Nanobody design review: a DUF2958 domain target

The target is a DUF2958 domain-containing protein from Mucilaginibacter.

Target sequence: MENKYPKLFTDEQFSKLIENGSDNSFEKDYPPVVKLFMTNTLCTWLISELDPGYPEIAFGLCDLGMGFPEMGSVSIQKLLDAEDFWRCIKRDNFFEGNYPLSVYAYAARRDEAITENETALKNAAKALKL

Starting nanobody, numbered sequentially along the chain: QVQLQESGGGLVQAGGSLRLSCTASGRTRFLHAVGWFRQAPGKDREFVAAIYWSDGSTDNAGSVKGRFTISRDNAKNTVYLQMNSLKPEDTAVYYCAAPGSHMGTGVEDYPYWGQGTQVTVSS

Modelled complex:
């Protein structure tokens, strides 16, 4: 499958996201593969899966900067269509997803924003017994 | 494959109100939007309203703007269509639908459909 968004995903990341999305198990809980953000906003997305049937549709942890980070689906194209001169979607090249997405979601709900703080993530993992 | 189920249809007098529900089940992980269409007797299905799950942004057809409101309850995987100031012209079978990649206004953008619920507005 050809990488539809090479600006946002490396080919390796795109392949992993599709692989994760192709798993139909109900209990899947993959680490996020890529972190996206919109410049000059508080908007952040931790993406763990792309839909193999419609690769423009991602699943992950969505934080729109309003204190209510939430797991769910988002259209990659809708994010790109919302860009303007000052607000662009970028990949965080330094992000590494070392915990399942559920751990990030738990910590984010407590912090009311996505966090990468190691103590917060360790506490979240312990609370979920992971 | 996502499954959609409408409810809340019925008979109502002109000027009245009705709330339709659309509950999603099955493969909902990539469900990113839901739309409502309607089909009056002898007519094609036409777009009514749609909503994105992620941010709640909406689109409404001009013919129902100001009278119908679409909303969502993410916890219940449910979308609502609140229909106010109903007119006999609103009589139709109402369908909820889910798009593939594009939340457009054409039926061709929506591969997933519910079975429909009848709304009848008496004069």
């Amino acid at each position: 499958m050809e990488n539809k968004y090479p600006k946002l995903f490396t080919d390796e990341q795109f392949s992993k996201l599709i692989e994760n999305g192709s798993d139909n198990s109900f209990e899947k809980d993959y680490p996020p593969v890529v972190k996206l953000f919109m410049t000059n906003t508080l908007c952040t997305w931790l993406i763990s899966e792309l839909d193999p049937g419609y690769p423009e549709i991602a699943f992950g942890l969505c934080d729109l900067g309003m204190g209510f980070p939430e797991m769910g689906s988002v259209s990659i194209q809708k994010l790109l269509d919302a860009e303007d001169f000052w607000r662009c979607i970028k990949r965080d090249n330094f992000f590494e997803g070392n915990y399942p997405l559920s751990v990030y979601a738990y910590a984010a709900r407590r912090d009311e924003a996505i966090t990468e703080n190691e103590t917060a993530l360790k506490n979240a993992a312990k609370a979920l017994k992971l | 494959q996502v499954q959609l189920q409408e409810s809340g249809g019925g008979l109502v007098q002109a000027g009245g109100s009705l709330r339709l529900s659309c509950t999603a089940s099955g493969r909902t992980r990539f469900l990113h939007a839901v739309g409502w269409f309607r089909q009056a007797p002898g007519k094609d299905r036409e777009f009514v309203a749609a909503i994105y799950w992620s941010d709640g942004s909406t689109d409404n057809a001009g013919s129902v703007k100001g009278r119908f409101t679409i909303s969502r309850d993410n916890a219940k995987n449910t979308v609502y269509l609140q229909m106010n100031s109903l007119k006999p012209e609103d009589t139709a079978v109402y369908y909820c639908a889910a798009p593939g990649s594009h939340m457009g206004t054409g039926v061709e953008d929506y591969p997933y459909w519910g079975q429909g619920t009848q709304v009848t507005v008496s004069s």

All structures and binding effects described here are computed, not measured.

Bearing the R29W and L31H replacements, the binder is predicted to bind far less strongly than the starting design, which serves as the baseline. In CDR1, R29 forms a salt bridge with target E49, lies against target K28 and F59, and hydrogen-bonds through its backbone to target S73, which L31 only grazes. The candidate has no reliable placement. Losing the charge pair is a plausible cause, though L31H may contribute.

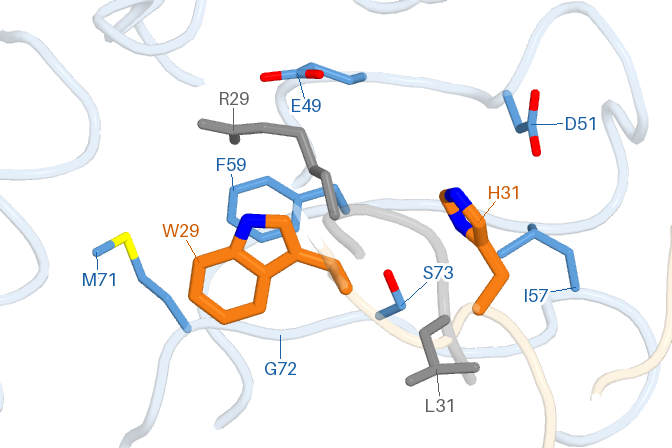
R29W and L31H laid onto the earlier pose near target E49, F59 and S73, with old side chains gray, new ones orange and target residues blue. Throughout, dashed lines are the polar contacts of just the one model drawn; a bond that most other predictions lack is treated as absent in the text.

The pairing of S54T in CDR2 with G100Y in CDR3 is likely a large setback. Binder S54 rests against target V74, while G100 brushes target Y54 and I57. Both replacements add bulk, and crowding could explain why the model cannot settle on a complex.

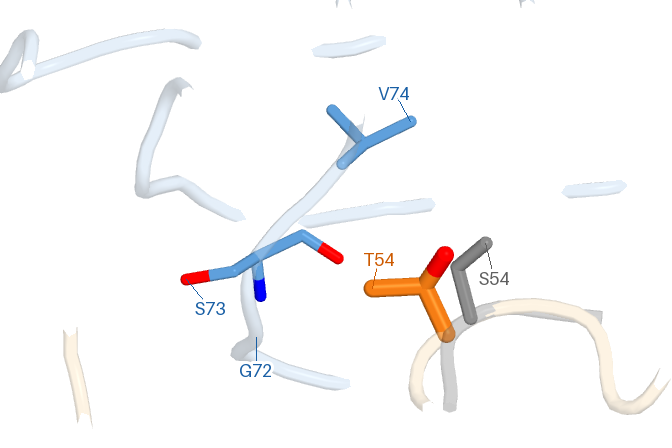
S54T laid onto the earlier pose beside target G72, S73 and V74.

With S54G and D55S in CDR2, predicted affinity falls far below the baseline. G54 gives up the contact with target V74, and S55 only skims target K78, where D55 makes a salt bridge. The backbone hydrogen bond to target S73 passes from binder R29 to L31, while binder H32 and S101 come away from target S73 and Y54, respectively. Trimming CDR2 thus appears to disturb the other loops as well.

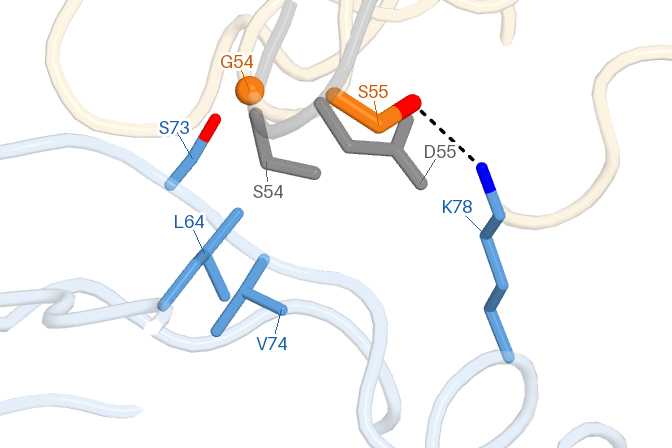
S54G and D55S with target L64, S73, V74 and K78.

For G100H alone, the predicted consequence is a large loss. The histidine leans on target Y54 and hydrogen-bonds to it, which is more than glycine offers, but binder R29 loses its backbone bond to target S73. A ring here may nudge CDR1 out of register, at a cost the new local contact does not repay.

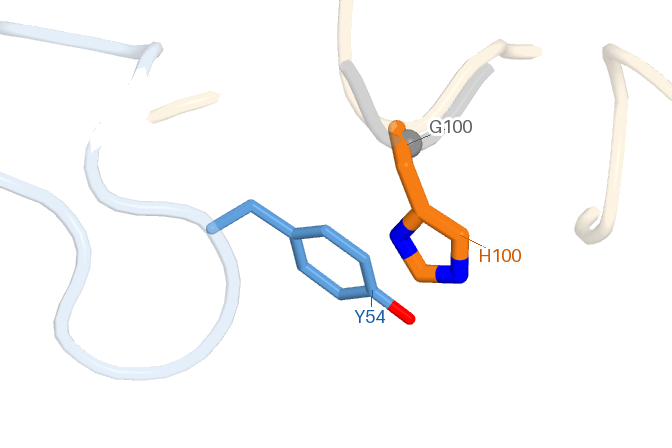
G100H beside target Y54.

Carrying F30D and S54N, the binder is expected to hold the target much more weakly. F30 in CDR1 nestles among target G21, E49, L50, D51, I57, A58 and F59. Aspartate would remove that broad nonpolar contact and put a negative charge near two acidic residues. This could explain the lack of a dependable pose, although S54N also alters the residue facing target V74.

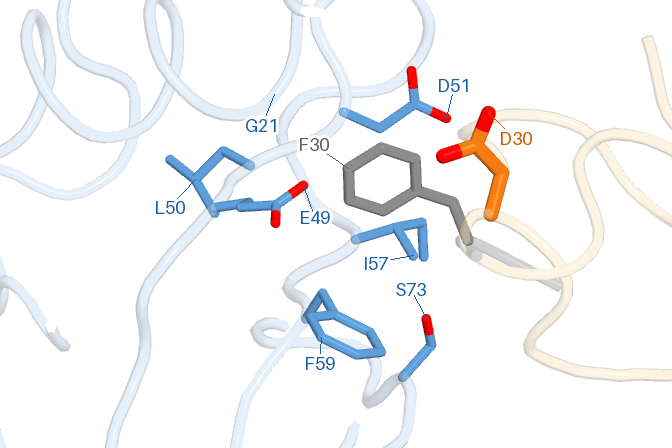
F30D laid onto the earlier pose among target E49, L50, D51, I57 and F59.

L31S with S101I is likely a major step back. L31 has little contact with the target, whereas S101 in CDR3 sits against target Y54 and E56. The new complex is too uncertain to read. Branched, nonpolar isoleucine may suit that partly charged surface poorly, or leucine may help shape CDR1.

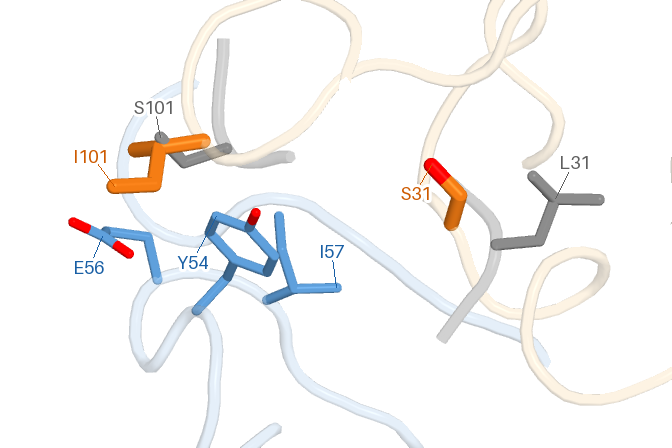
S101I and L31S laid onto the earlier pose, with target Y54, E56 and I57.

The candidate with R29E and S101R shows sharply decreased computed affinity, and it docks differently. E29 leaves the site held by R29 and merely grazes target M71. R101 moves from target Y54 and E56 into that site, taking over the salt bridge to target E49, the contacts with target K28 and F59, and the backbone bond to target S73. It also hydrogen-bonds to the backbone of target F26 and K28. The site seems to attract arginine, but supplying one from CDR3 does not rescue this candidate.

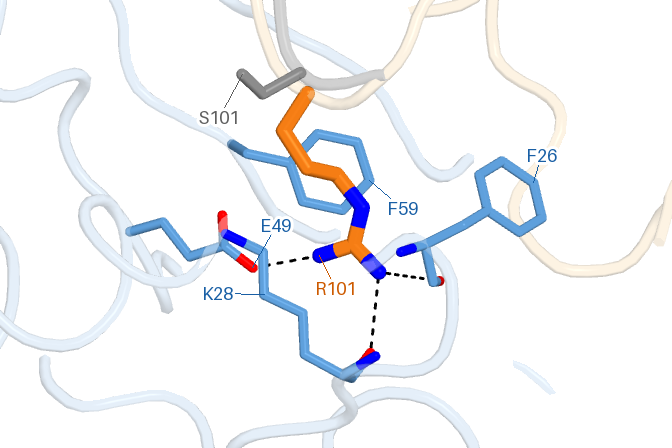
S101R near target F26, K28, E49 and F59, with the old binder laid onto the new pose.

H32Y, in CDR1, brings a predicted gain and becomes the baseline. Tyrosine keeps the histidine's contacts with target I57 and S73 and extends to target S75, so the longer aromatic side chain probably covers this surface more fully. Elsewhere, binder P111 takes over from S101 against target Y54, and binder S54 eases away from target V74.

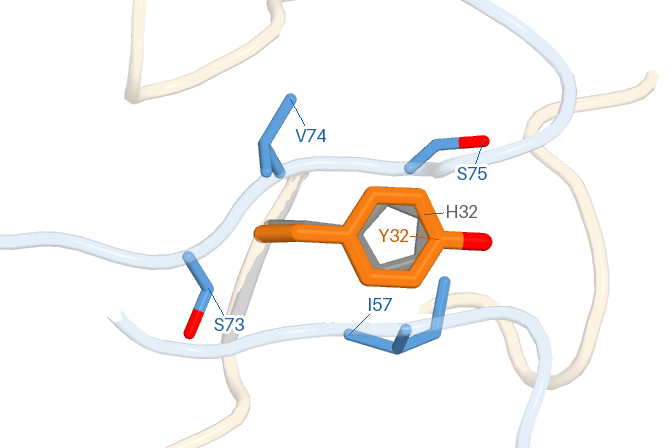
H32Y with target I57, S73, V74 and S75.

With Y32E, the binder is predicted to bind far more weakly than this new baseline, and its position on the target becomes uncertain. Glutamate removes the ring lying across target I57, S73 and S75 and brings negative charge close to target E56. The comparison with histidine and tyrosine suggests that an uncharged ring suits this position.

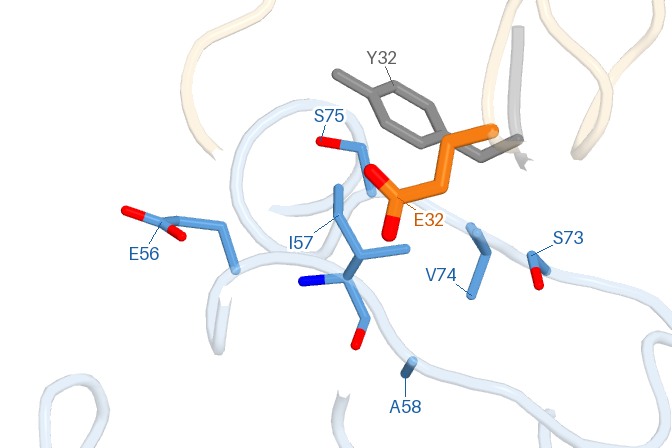
Y32E laid onto the earlier pose near target E56, I57, S73 and S75.

R27Y together with Y112V is likely an improvement, and both join H32Y in the baseline. In CDR1, R27 hydrogen-bonds to target N24, whereas Y27 settles against target F26 and hydrogen-bonds to target K28. In CDR3, Y112 only brushes target Y54, and V112 makes no lasting contact. Adding aromatic contact while removing a positive charge near a lysine is a reasonable explanation, but neither replacement is tested alone.

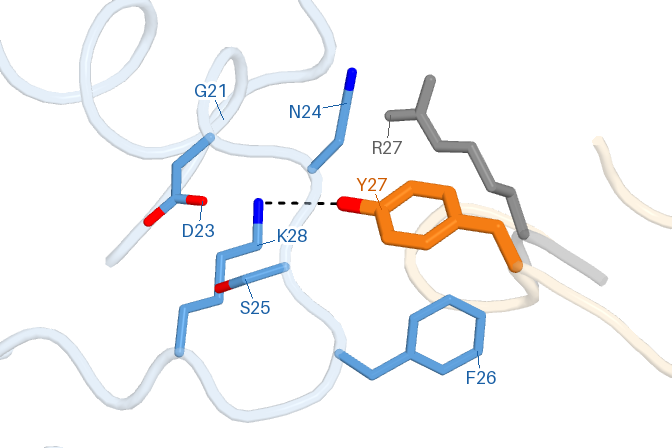
R27Y with target N24, F26 and K28.

For L31I with Y52S, modelled affinity drops far below the baseline, and no trustworthy pose emerges. Y52 in CDR2 lies against target K78, and serine is probably too short to stand in for its ring. Isoleucine also adds branching next to the backbone beside binder F30, so either change could be responsible.

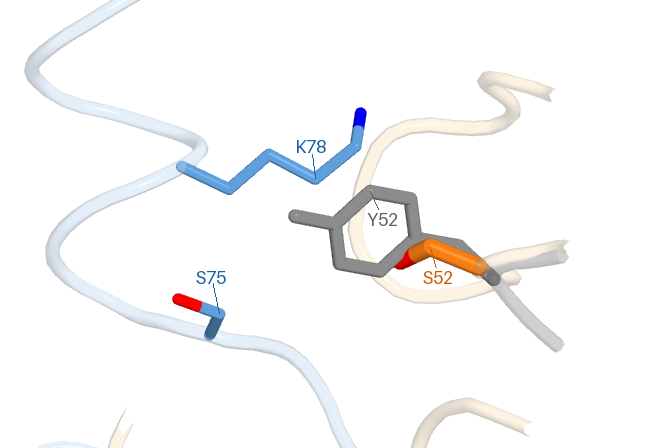
Y52S laid onto the earlier pose near target S75 and K78.

G100F results in a large predicted loss. Glycine only skirts target Y54 and I57, and with phenylalanine the model finds no convincing arrangement. Taken with the histidine and tyrosine candidates, this suggests that the position has little room for a ring, or that CDR3 needs glycine's backbone flexibility.

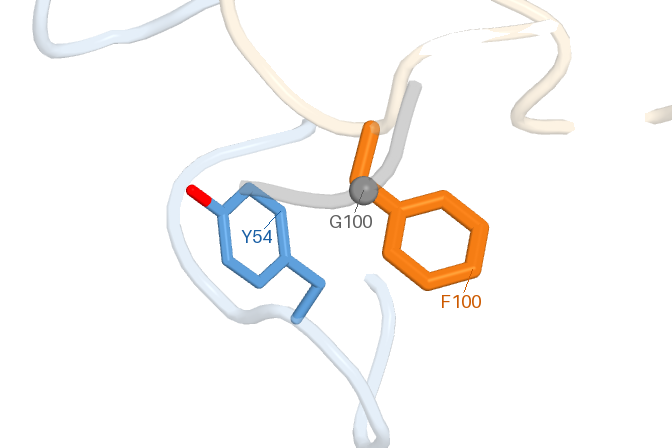
G100F beside target Y54.

Bearing Y27K and R29Y, the binder is expected to bind much less strongly. K27 returns to a hydrogen bond with target N24, giving up target F26 and K28. Y29 keeps the contacts with target K28 and F59 and the backbone bond to target S73, but has a neutral hydrogen bond to target E49 in place of the salt bridge. It also removes the like-charge pairing with target K28, which evidently does not offset the combined losses.

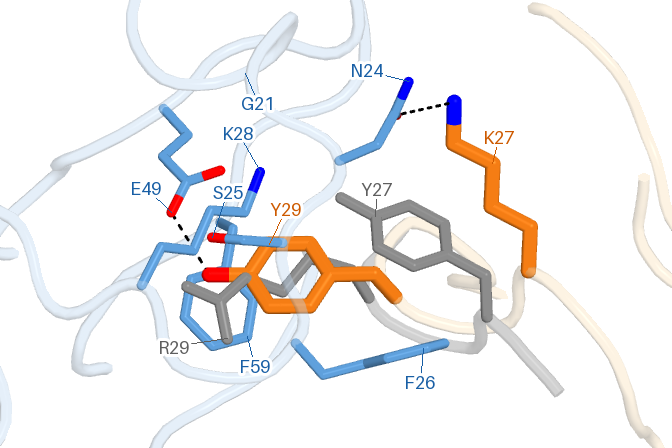
R29Y and Y27K with target N24, F26, K28, E49 and F59.

F30D with S54T is likely a severe setback, and the binding mode is again unresolved. In this baseline, binder S54 only lightly touches target L64, S73 and V74, while F30 remains extensively engaged. The shared F30D is the natural suspect here and in the earlier pairing with S54N, but it never appears without a change at binder position 54.

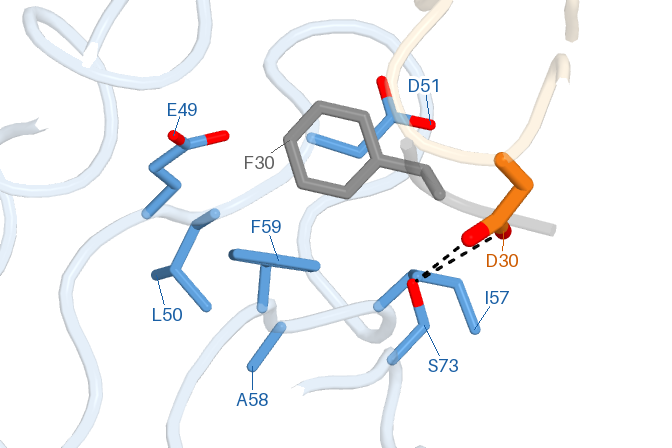
F30D among target E49, L50, D51, I57, A58 and F59.

With R29V alone, predicted affinity is greatly decreased, and the binder has no well-defined position. Short, neutral valine can neither pair with target E49 nor readily span target K28 and F59. This isolates the importance of R29 and fits the candidates carrying tryptophan, glutamate or tyrosine there, none of which offers a long, positively charged side chain.

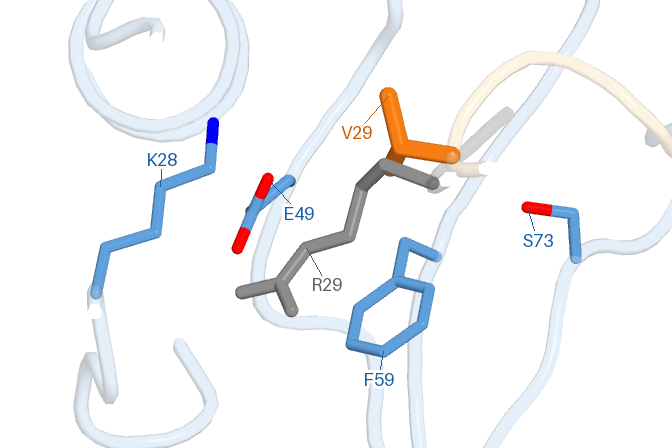
R29V laid onto the earlier pose near target K28, E49, F59 and S73.

The best design overall carries R27Y, H32Y and Y112V. It is predicted to bind far better than the starting nanobody, and its interface is modelled with confidence.

Final sequence: QVQLQESGGGLVQAGGSLRLSCTASGYTRFLYAVGWFRQAPGKDREFVAAIYWSDGSTDNAGSVKGRFTISRDNAKNTVYLQMNSLKPEDTAVYYCAAPGSHMGTGVEDYPVWGQGTQVTVSS

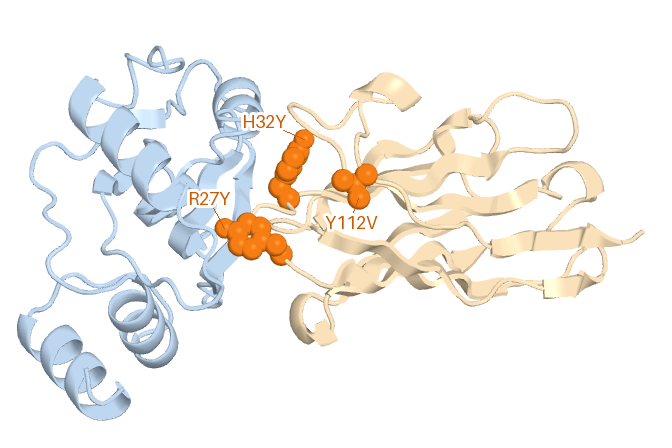
The whole final complex, with the target pale blue, the binder pale orange and the side chains that differ from the start as orange spheres.

The predictions favor an interface centered on the binder's CDR1. Position 29 calls for arginine, paired with target E49 and bonded through its backbone to target S73. Position 30 appears to need a large nonpolar ring against target L50, I57 and F59. Tyrosine is preferred at position 32, across target I57, S73 and S75. It also looks suitable at position 27, beside target F26 and K28, although that gain is shared with Y112V.

Around this core, the models favor keeping binder Y52 and D55, which give target K78 an aromatic neighbor and an opposite charge. Binder S101 touches target E56, and framework residue N74 hydrogen-bonds to target E70, though its value is untested. The predictions argue against rings in place of binder G100, acidic residues at binder positions 29, 30 and 32, and new contacts that come at the expense of the R29 backbone bond. Binder L31, S54 and S101 are changed only in pairs, all predicted to be much worse, so keeping them is the cautious choice.